# Reading mutations in a minibinder against integrase

The target, an integrase: MASYVKRSGKWQARISWYDTAGKRRFKNKGGFTTKSLAKKWAVENEANLAKGILTDKEITFADYVDQWVTTYKEPKVAKITLDRYHYTANEVRRFFKLTPIRQVTRTMYQEFINDYGSCHAPPTVKKVNSYIRSAVKSAILDDYLIKDFTQGVELNSDKSRSIKVDYLNKAEIHRLIQHAEAGLTRRYTSRHMIVTAIYTGMRLAEIQALTWSDIDWIKSTITINKSWDAHTRQFKPTKTESSNRVIKVNRHLLALLRGLRTHSKSNMVFLTQFGTIPTSNAVNKTLRTLLADLGINRQNFHFHSLRHSHVALLLASGIDLYAISKRLGHSSTVITSNTYAYLIDEYKAQTDELIIAALESI

The starting binder, 80 residues long: MSAYDRFFDLRDQIEELFDLDDDEFDEVFRRVVERNYDDDDAEELINGPVPDEDDEEGWEKRLAAARIVLQEAEDYIDDR

Predicted starting complex, target first:
Amino acid sequence: MASYVKRSGKWQARISWYDTAGKRRFKNKGGFTTKSLAKKWAVENEANLAKGILTDKEITFADYVDQWVTTYKEPKVAKITLDRYHYTANEVRRFFKLTPIRQVTRTMYQEFINDYGSCHAPPTVKKVNSYIRSAVKSAILDDYLIKDFTQGVELNSDKSRSIKVDYLNKAEIHRLIQHAEAGLTRRYTSRHMIVTAIYTGMRLAEIQALTWSDIDWIKSTITINKSWDAHTRQFKPTKTESSNRVIKVNRHLLALLRGLRTHSKSNMVFLTQFGTIPTSNAVNKTLRTLLADLGINRQNFHFHSLRHSHVALLLASGIDLYAISKRLGHSSTVITSNTYAYLIDEYKAQTDELIIAALESI
Amino acid sequence: MSAYDRFFDLRDQIEELFDLDDDEFDEVFRRVVERNYDDDDAEELINGPVPDEDDEEGWEKRLAAARIVLQEAEDYIDDR
């Protein structure tokens, strides 16, 4: 049964029904600009109540999420993505246990998000909420639920769990270069590759593909237009036109590479003693050894982290983002700014000081 | 937090940091693992059976691979 009242220039609709225990219940909504809109709401909500009353579909929230994963996601997604959906289903089961989906309230869902968020980073909470909201929308389409109890939830999270890419500071970079250079040999070029990565910011596959013809000793440049495919053991072009680039390099790096060239019998700059291109595993083993010797404890630091360290050094030195983006071979500065946002923010105070100094020098 | 929880916490943070969807994460994970692991270990990580939630050793192995993904994912984003 529906009734309508005009309040403060807007219409309010009220519907009533009897629950399964025979108790009379009411539902109200106001703010309608016309009586017709209020009636439409009342008709739709009475139809939904009758539909919910007439359906014998009962399922726990946890069982529905498991069913949703099996029915709608398992046939569509790769195995490792399916693990992500199963993880979400398990978190729903851990908290809600045997709670019927129709009994989950907006308050109960907020309590779940607060509980989950107390020990998870912001992106993790956002993703779990996103998956659960998709399942709840599906539950409404499958006639298990009428109202979306996830709507209006406020996300809470543990910001102290936020991650960032690893990098070395200037002092650590200096120590790594000195230590790597102390042990250079022609038989083992992984140390040369590590130093090259530090001074150039090149990707490992680009360093692996480097030939002597790519080095212009007069202009002090390296041309980067190909990469090494370790699987096929072939050169391949860089993936985009922006990845094709010529970078300026310092005299120290050129001297190091010239020393290596003096005894080279190959067009390839970096080879093992067996005439093969050093593998990612071999170079990373060397890097781990060098860092361990220096007492630098970085459990997540990998060869690609030398490129991150190159960027951190350039940002700390006041080099502009566009120049860094071009040097890295990024197709736009958006890629660079997104990847290194936390570093850019960290050096903001130095940038402000440089701005003021430039203005005062007028 | 279990290794199971830590893996998905790290995965979701990687996806946000590098603006990856679920399919893109799987592709980056596969490429990074194929590059950094021998063939048998890579096959297990990519196509092997999913460890039980309480299999701490199995999830520690996957977590270690995801830590490498964190450092290398930038290399694969520009051309995805």

The site is rich in lysine, arginine and histidine, and the binder is strongly acidic. Binder helix 1 lies against target R84, Y87, H120 to K127 and the loop around I163. Helix 2 reaches target I80 and T81, while helix 4 runs past target N300, H304 and H330.

All structures here are computed, and each change in binding is a prediction rather than a measurement. Every design is made from the running best, initially the starting binder, and compared with it.

## D5S

What happens when binder D5, in helix 1, becomes serine?

Prediction: The modelled interaction stays about the same, and the mutation is not kept.

Aspartate hydrogen-bonds to target Y87 but sits near the like charge of target E91. Small, neutral serine only grazes both. Losing a bond and relieving a repulsion may roughly cancel.

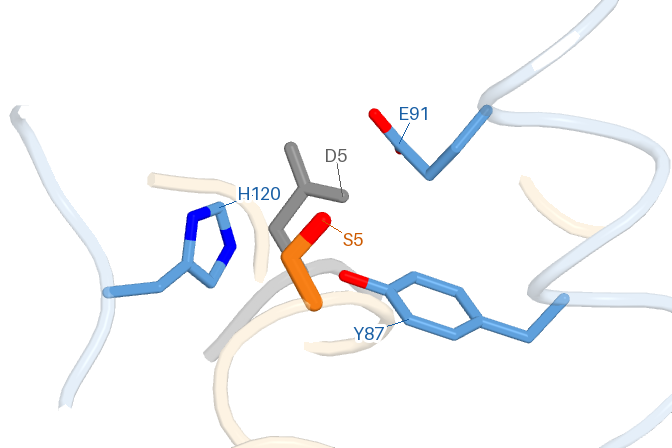
Binder D5S, with the old side chain gray, the new one orange, and target Y87, E91 and H120 blue. In every panel, a dashed line is a polar contact in that particular model; the discussion ignores those that don't recur across predictions.

## D22G and R67T

What if binder D22 in helix 2 becomes glycine while R67 in helix 4 becomes threonine?

Prediction: Predicted affinity is essentially unchanged, so neither mutation carries forward.

Glycine gives up a salt bridge to target K127, a hydrogen bond to Y131 and most contact with T81. Threonine rests against target N300, as arginine does. A new salt bridge between binder E15 and target R84 may compensate, but the mutations' separate effects are unknown.

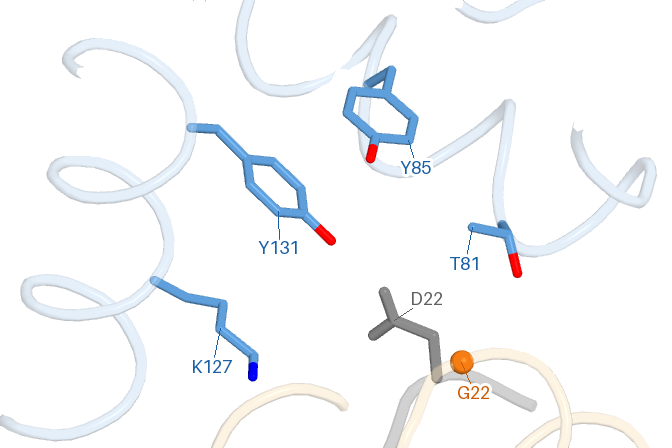
Binder D22G with target T81, Y85, K127 and Y131.

## E74Y

How does tyrosine fare in place of binder E74, in helix 4?

Prediction: Binding is predicted to stay about level, and E74 remains.

Glutamate forms a salt bridge with target R307 and hydrogen bonds with H304 and H330. Tyrosine instead lies against target H302 and H304, and the binder shifts. Ring packing may make up for the lost polar bonds.

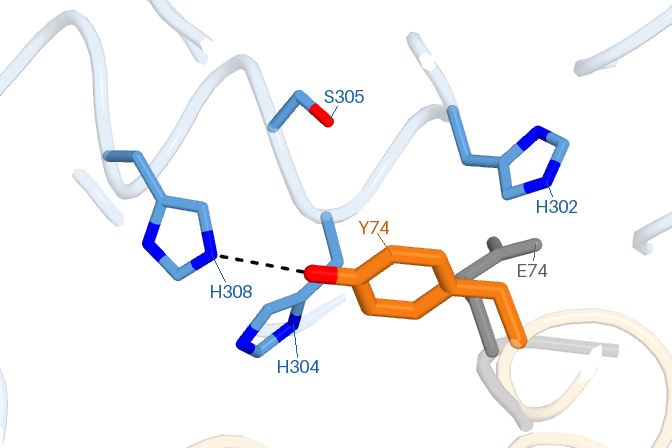
Binder E74Y, the earlier binder overlaid, with target H302, H304, S305 and H308.

## D79Q

What follows when binder D79, near the C-terminus, becomes glutamine?

Prediction: Computed affinity hardly moves, leaving the running best in place.

Either side chain rests against target K239. Aspartate makes no salt bridge with that lysine, which may be why its charge is dispensable.

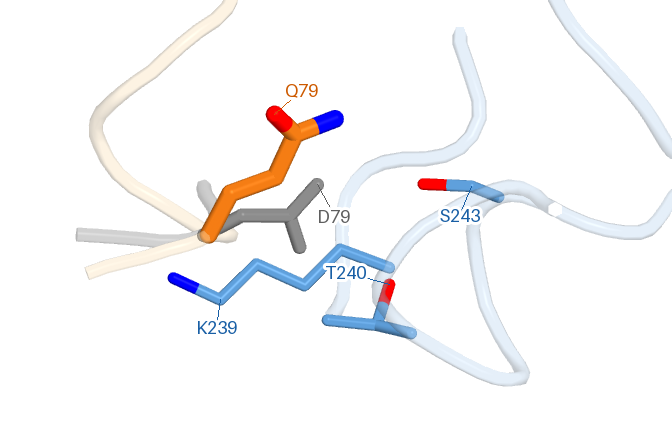
Binder D79Q with target K239, T240 and S243.

## D9W

What does tryptophan do in place of binder D9, in helix 1?

Prediction: It is predicted to weaken binding greatly and is discarded.

Aspartate nestles against target H120, hydrogen-bonds to T124 and the A121 backbone, and forms a salt bridge with R161. With tryptophan, the binder cannot be placed reliably, so its new contacts are unknown. A bulky, uncharged ring probably cannot fit this polar niche or replace its bonds.

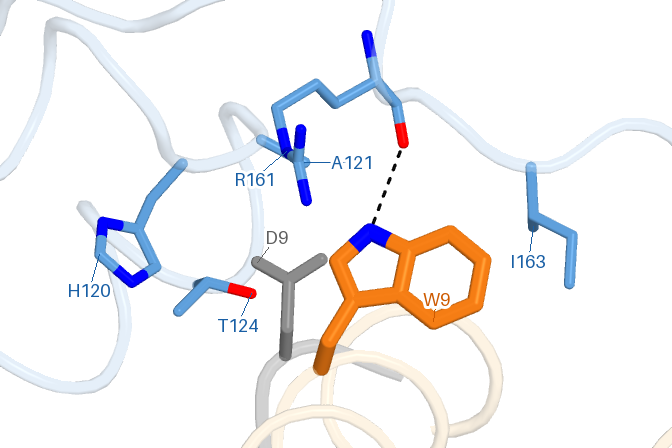
Binder D9W with target H120, A121, T124, R161 and I163.

## E15Q

What if binder E15, in helix 1, becomes glutamine?

Prediction: The modelled interaction is about as strong as before, and glutamate stays.

The salt bridge to target K127 becomes a hydrogen bond. Glutamine has similar reach, and a neutral polar partner appears sufficient here.

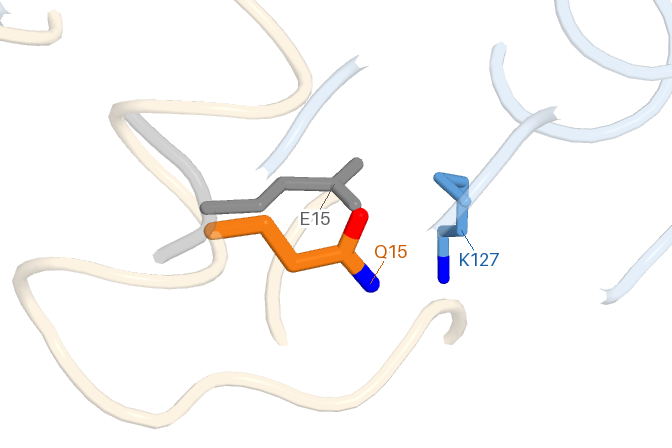
Binder E15Q with target K127.

## Q13Y

How does the binder respond when Q13, in helix 1, becomes tyrosine?

Prediction: Predicted affinity is lower, so the running best keeps Q13.

Glutamine fits among target A121, P123, S162 and I163, hydrogen-bonding to the backbone of R161 and I163. Of these contacts, tyrosine preserves only those with I163. Its rigid ring probably follows the target loop less well than a flexible side chain whose amide can both donate and accept hydrogen bonds.

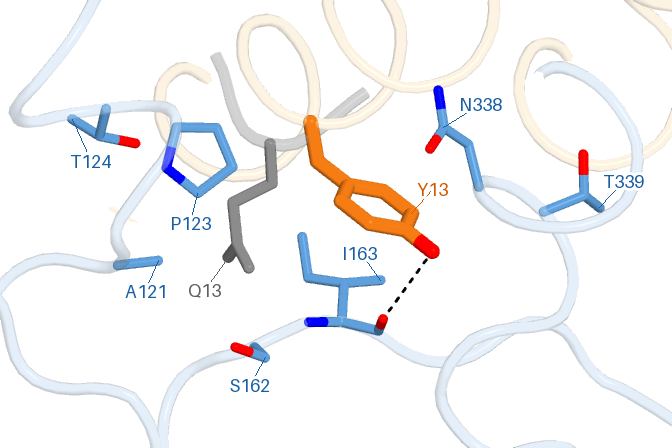
Binder Q13Y with target residues including A121, P123, S162 and I163.

## M1T

What happens when threonine replaces binder M1, at the N-terminus?

Prediction: Little change in binding is expected, and the mutation is left behind.

Methionine lies against target H120 and R161, whereas the shorter threonine merely brushes C119. Chain ends are often mobile, so these contacts may be worth little.

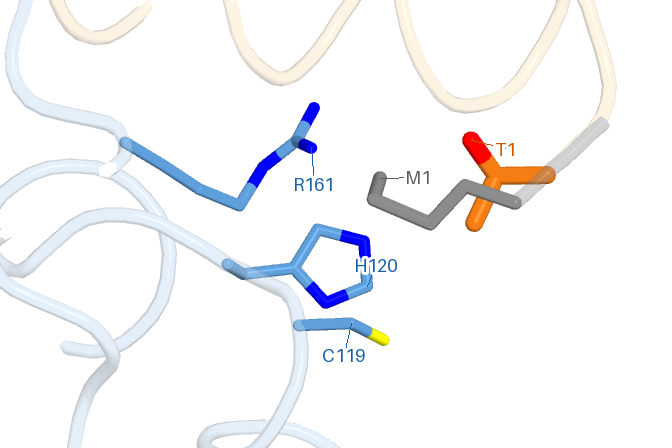
Binder M1T with target C119, H120 and R161.

## I14F

What if binder I14, in helix 1, becomes phenylalanine?

Prediction: The modelled interaction gets weaker, and isoleucine is retained.

Both side chains make only glancing contact with target I163, so the contacts do not explain this result. The larger ring might disturb the binder's own packing.

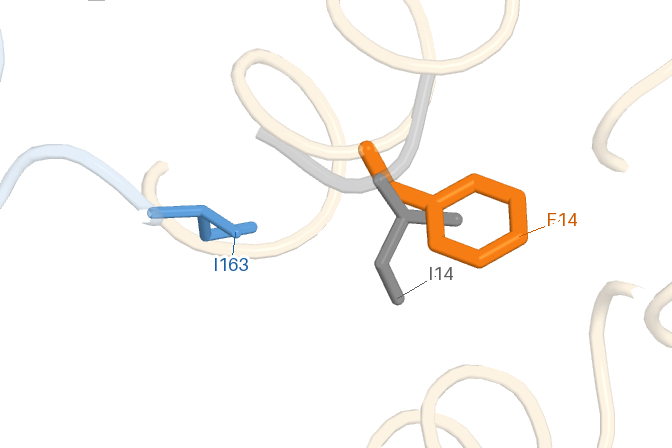
Binder I14F, the earlier binder overlaid, with target I163.

## R67Y

What does tyrosine do in place of binder R67, in helix 4?

Prediction: R67Y is predicted to strengthen binding, and this design becomes the running best.

Like arginine, tyrosine leans on target N300. Farther along, binder I77 gains contact with target I335, and binder D78 settles against target S331. The ring may seat the helix more favorably. Charge removal alone is a doubtful explanation, since threonine brings no predicted gain here, although it is tested only alongside D22G.

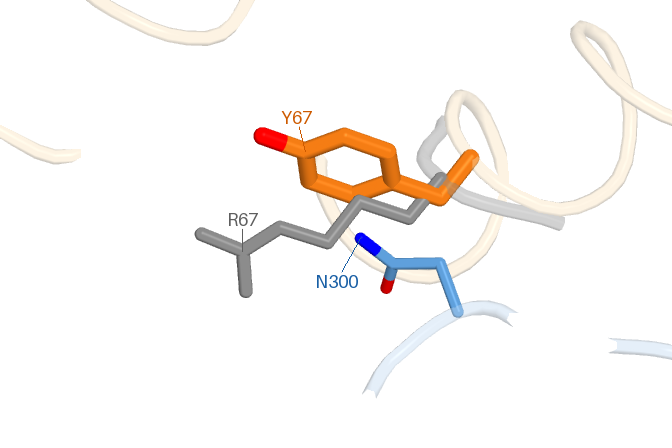
Binder R67Y with target N300.

## V50S

What follows when binder V50, in a loop, becomes serine?

Prediction: Predicted affinity is higher, and V50S joins R67Y in the running best.

Valine presses its nonpolar side chain against target K79 and D83, while serine hydrogen-bonds to D83. A small hydroxyl group likely suits this charged patch better, even though some backbone hydrogen bonds disappear elsewhere.

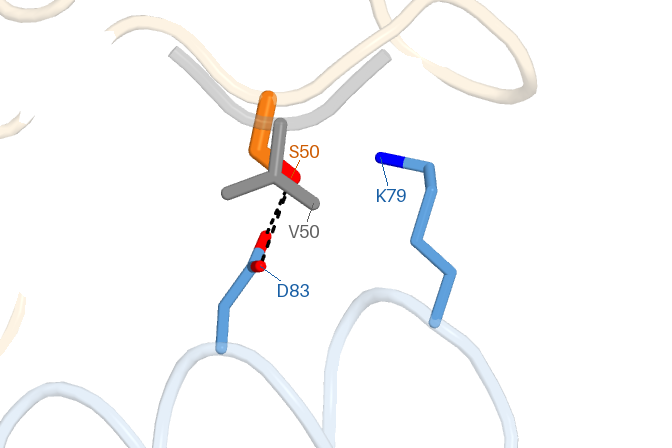
Binder V50S with target K79 and D83.

## L10V and Q71T

What if binder L10 in helix 1 becomes valine while Q71 in helix 4 becomes threonine?

Prediction: The modelled interaction gets stronger, and both mutations carry forward.

Valine loses most of leucine's contact with target I163. In the preceding running best, glutamine touches target H302 and hydrogen-bonds to S305 and the D166 backbone. Threonine instead sits against target H304 and S305, keeping a backbone hydrogen bond to H308. Shorter side chains may let the helices settle better, but neither mutation can be credited alone.

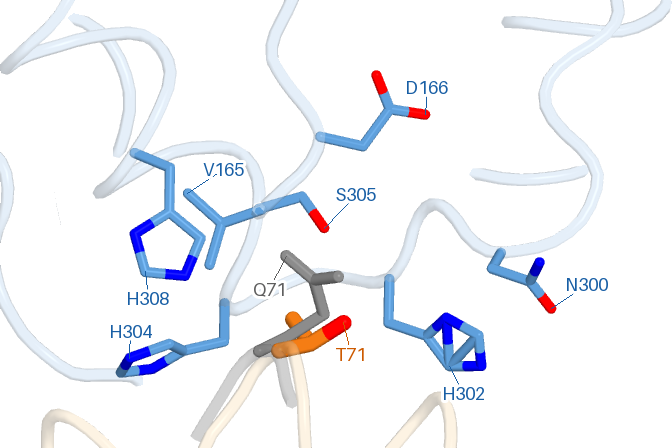
Binder Q71T with target residues including D166, H302, H304, S305 and H308.

## I77V

How does valine fare in place of binder I77, at the end of helix 4?

Prediction: Computed binding is much the same, so isoleucine stays.

The shorter valine scarcely reaches target I335, while binder V10 gains contact with target I163. Either these changes offset each other or the I335 contact contributes little.

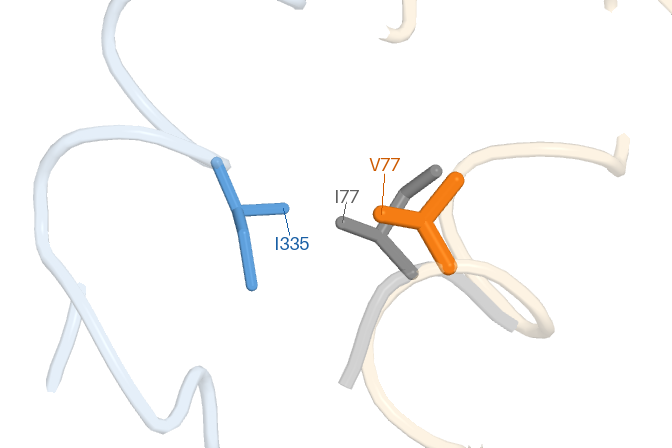
Binder I77V with target I335.

## The final design: L10V, V50S, R67Y and Q71T

The overall best design has far higher predicted affinity than the starting binder, and its interface is modelled with confidence.

Its sequence: MSAYDRFFDVRDQIEELFDLDDDEFDEVFRRVVERNYDDDDAEELINGPSPDEDDEEGWEKRLAAAYIVLTEAEDYIDDR

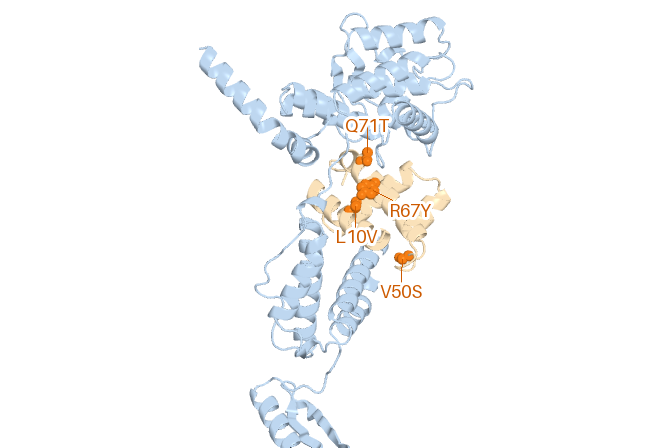
The whole final complex, with the target pale blue, the binder pale orange and the side chains that differ from the start as orange spheres.

## What this target wants from a binder

The predictions favor closely fitting polar side chains on binder helix 1: aspartate at position 9 for the niche around target T124, and glutamine at 13 for the backbone of target R161 and I163. Binder F8, D12, D26 and D75 also hold contacts in both the starting and final models, though no mutation tests them.

Elsewhere, the predictions favor a small hydrogen-bonding residue at binder position 50, facing target D83, and tyrosine at 67, against target N300. Valine at binder position 10 and threonine at 71 are favored as a pair. Binder positions 1, 5, 15, 74, 77 and 79 tolerate the replacements tried, as does 22 alongside R67T, so not every salt bridge appears essential.

The thing to avoid is a large aromatic side chain at binder position 9, 13 or 14. Each one tried lowers predicted affinity, most severely at position 9.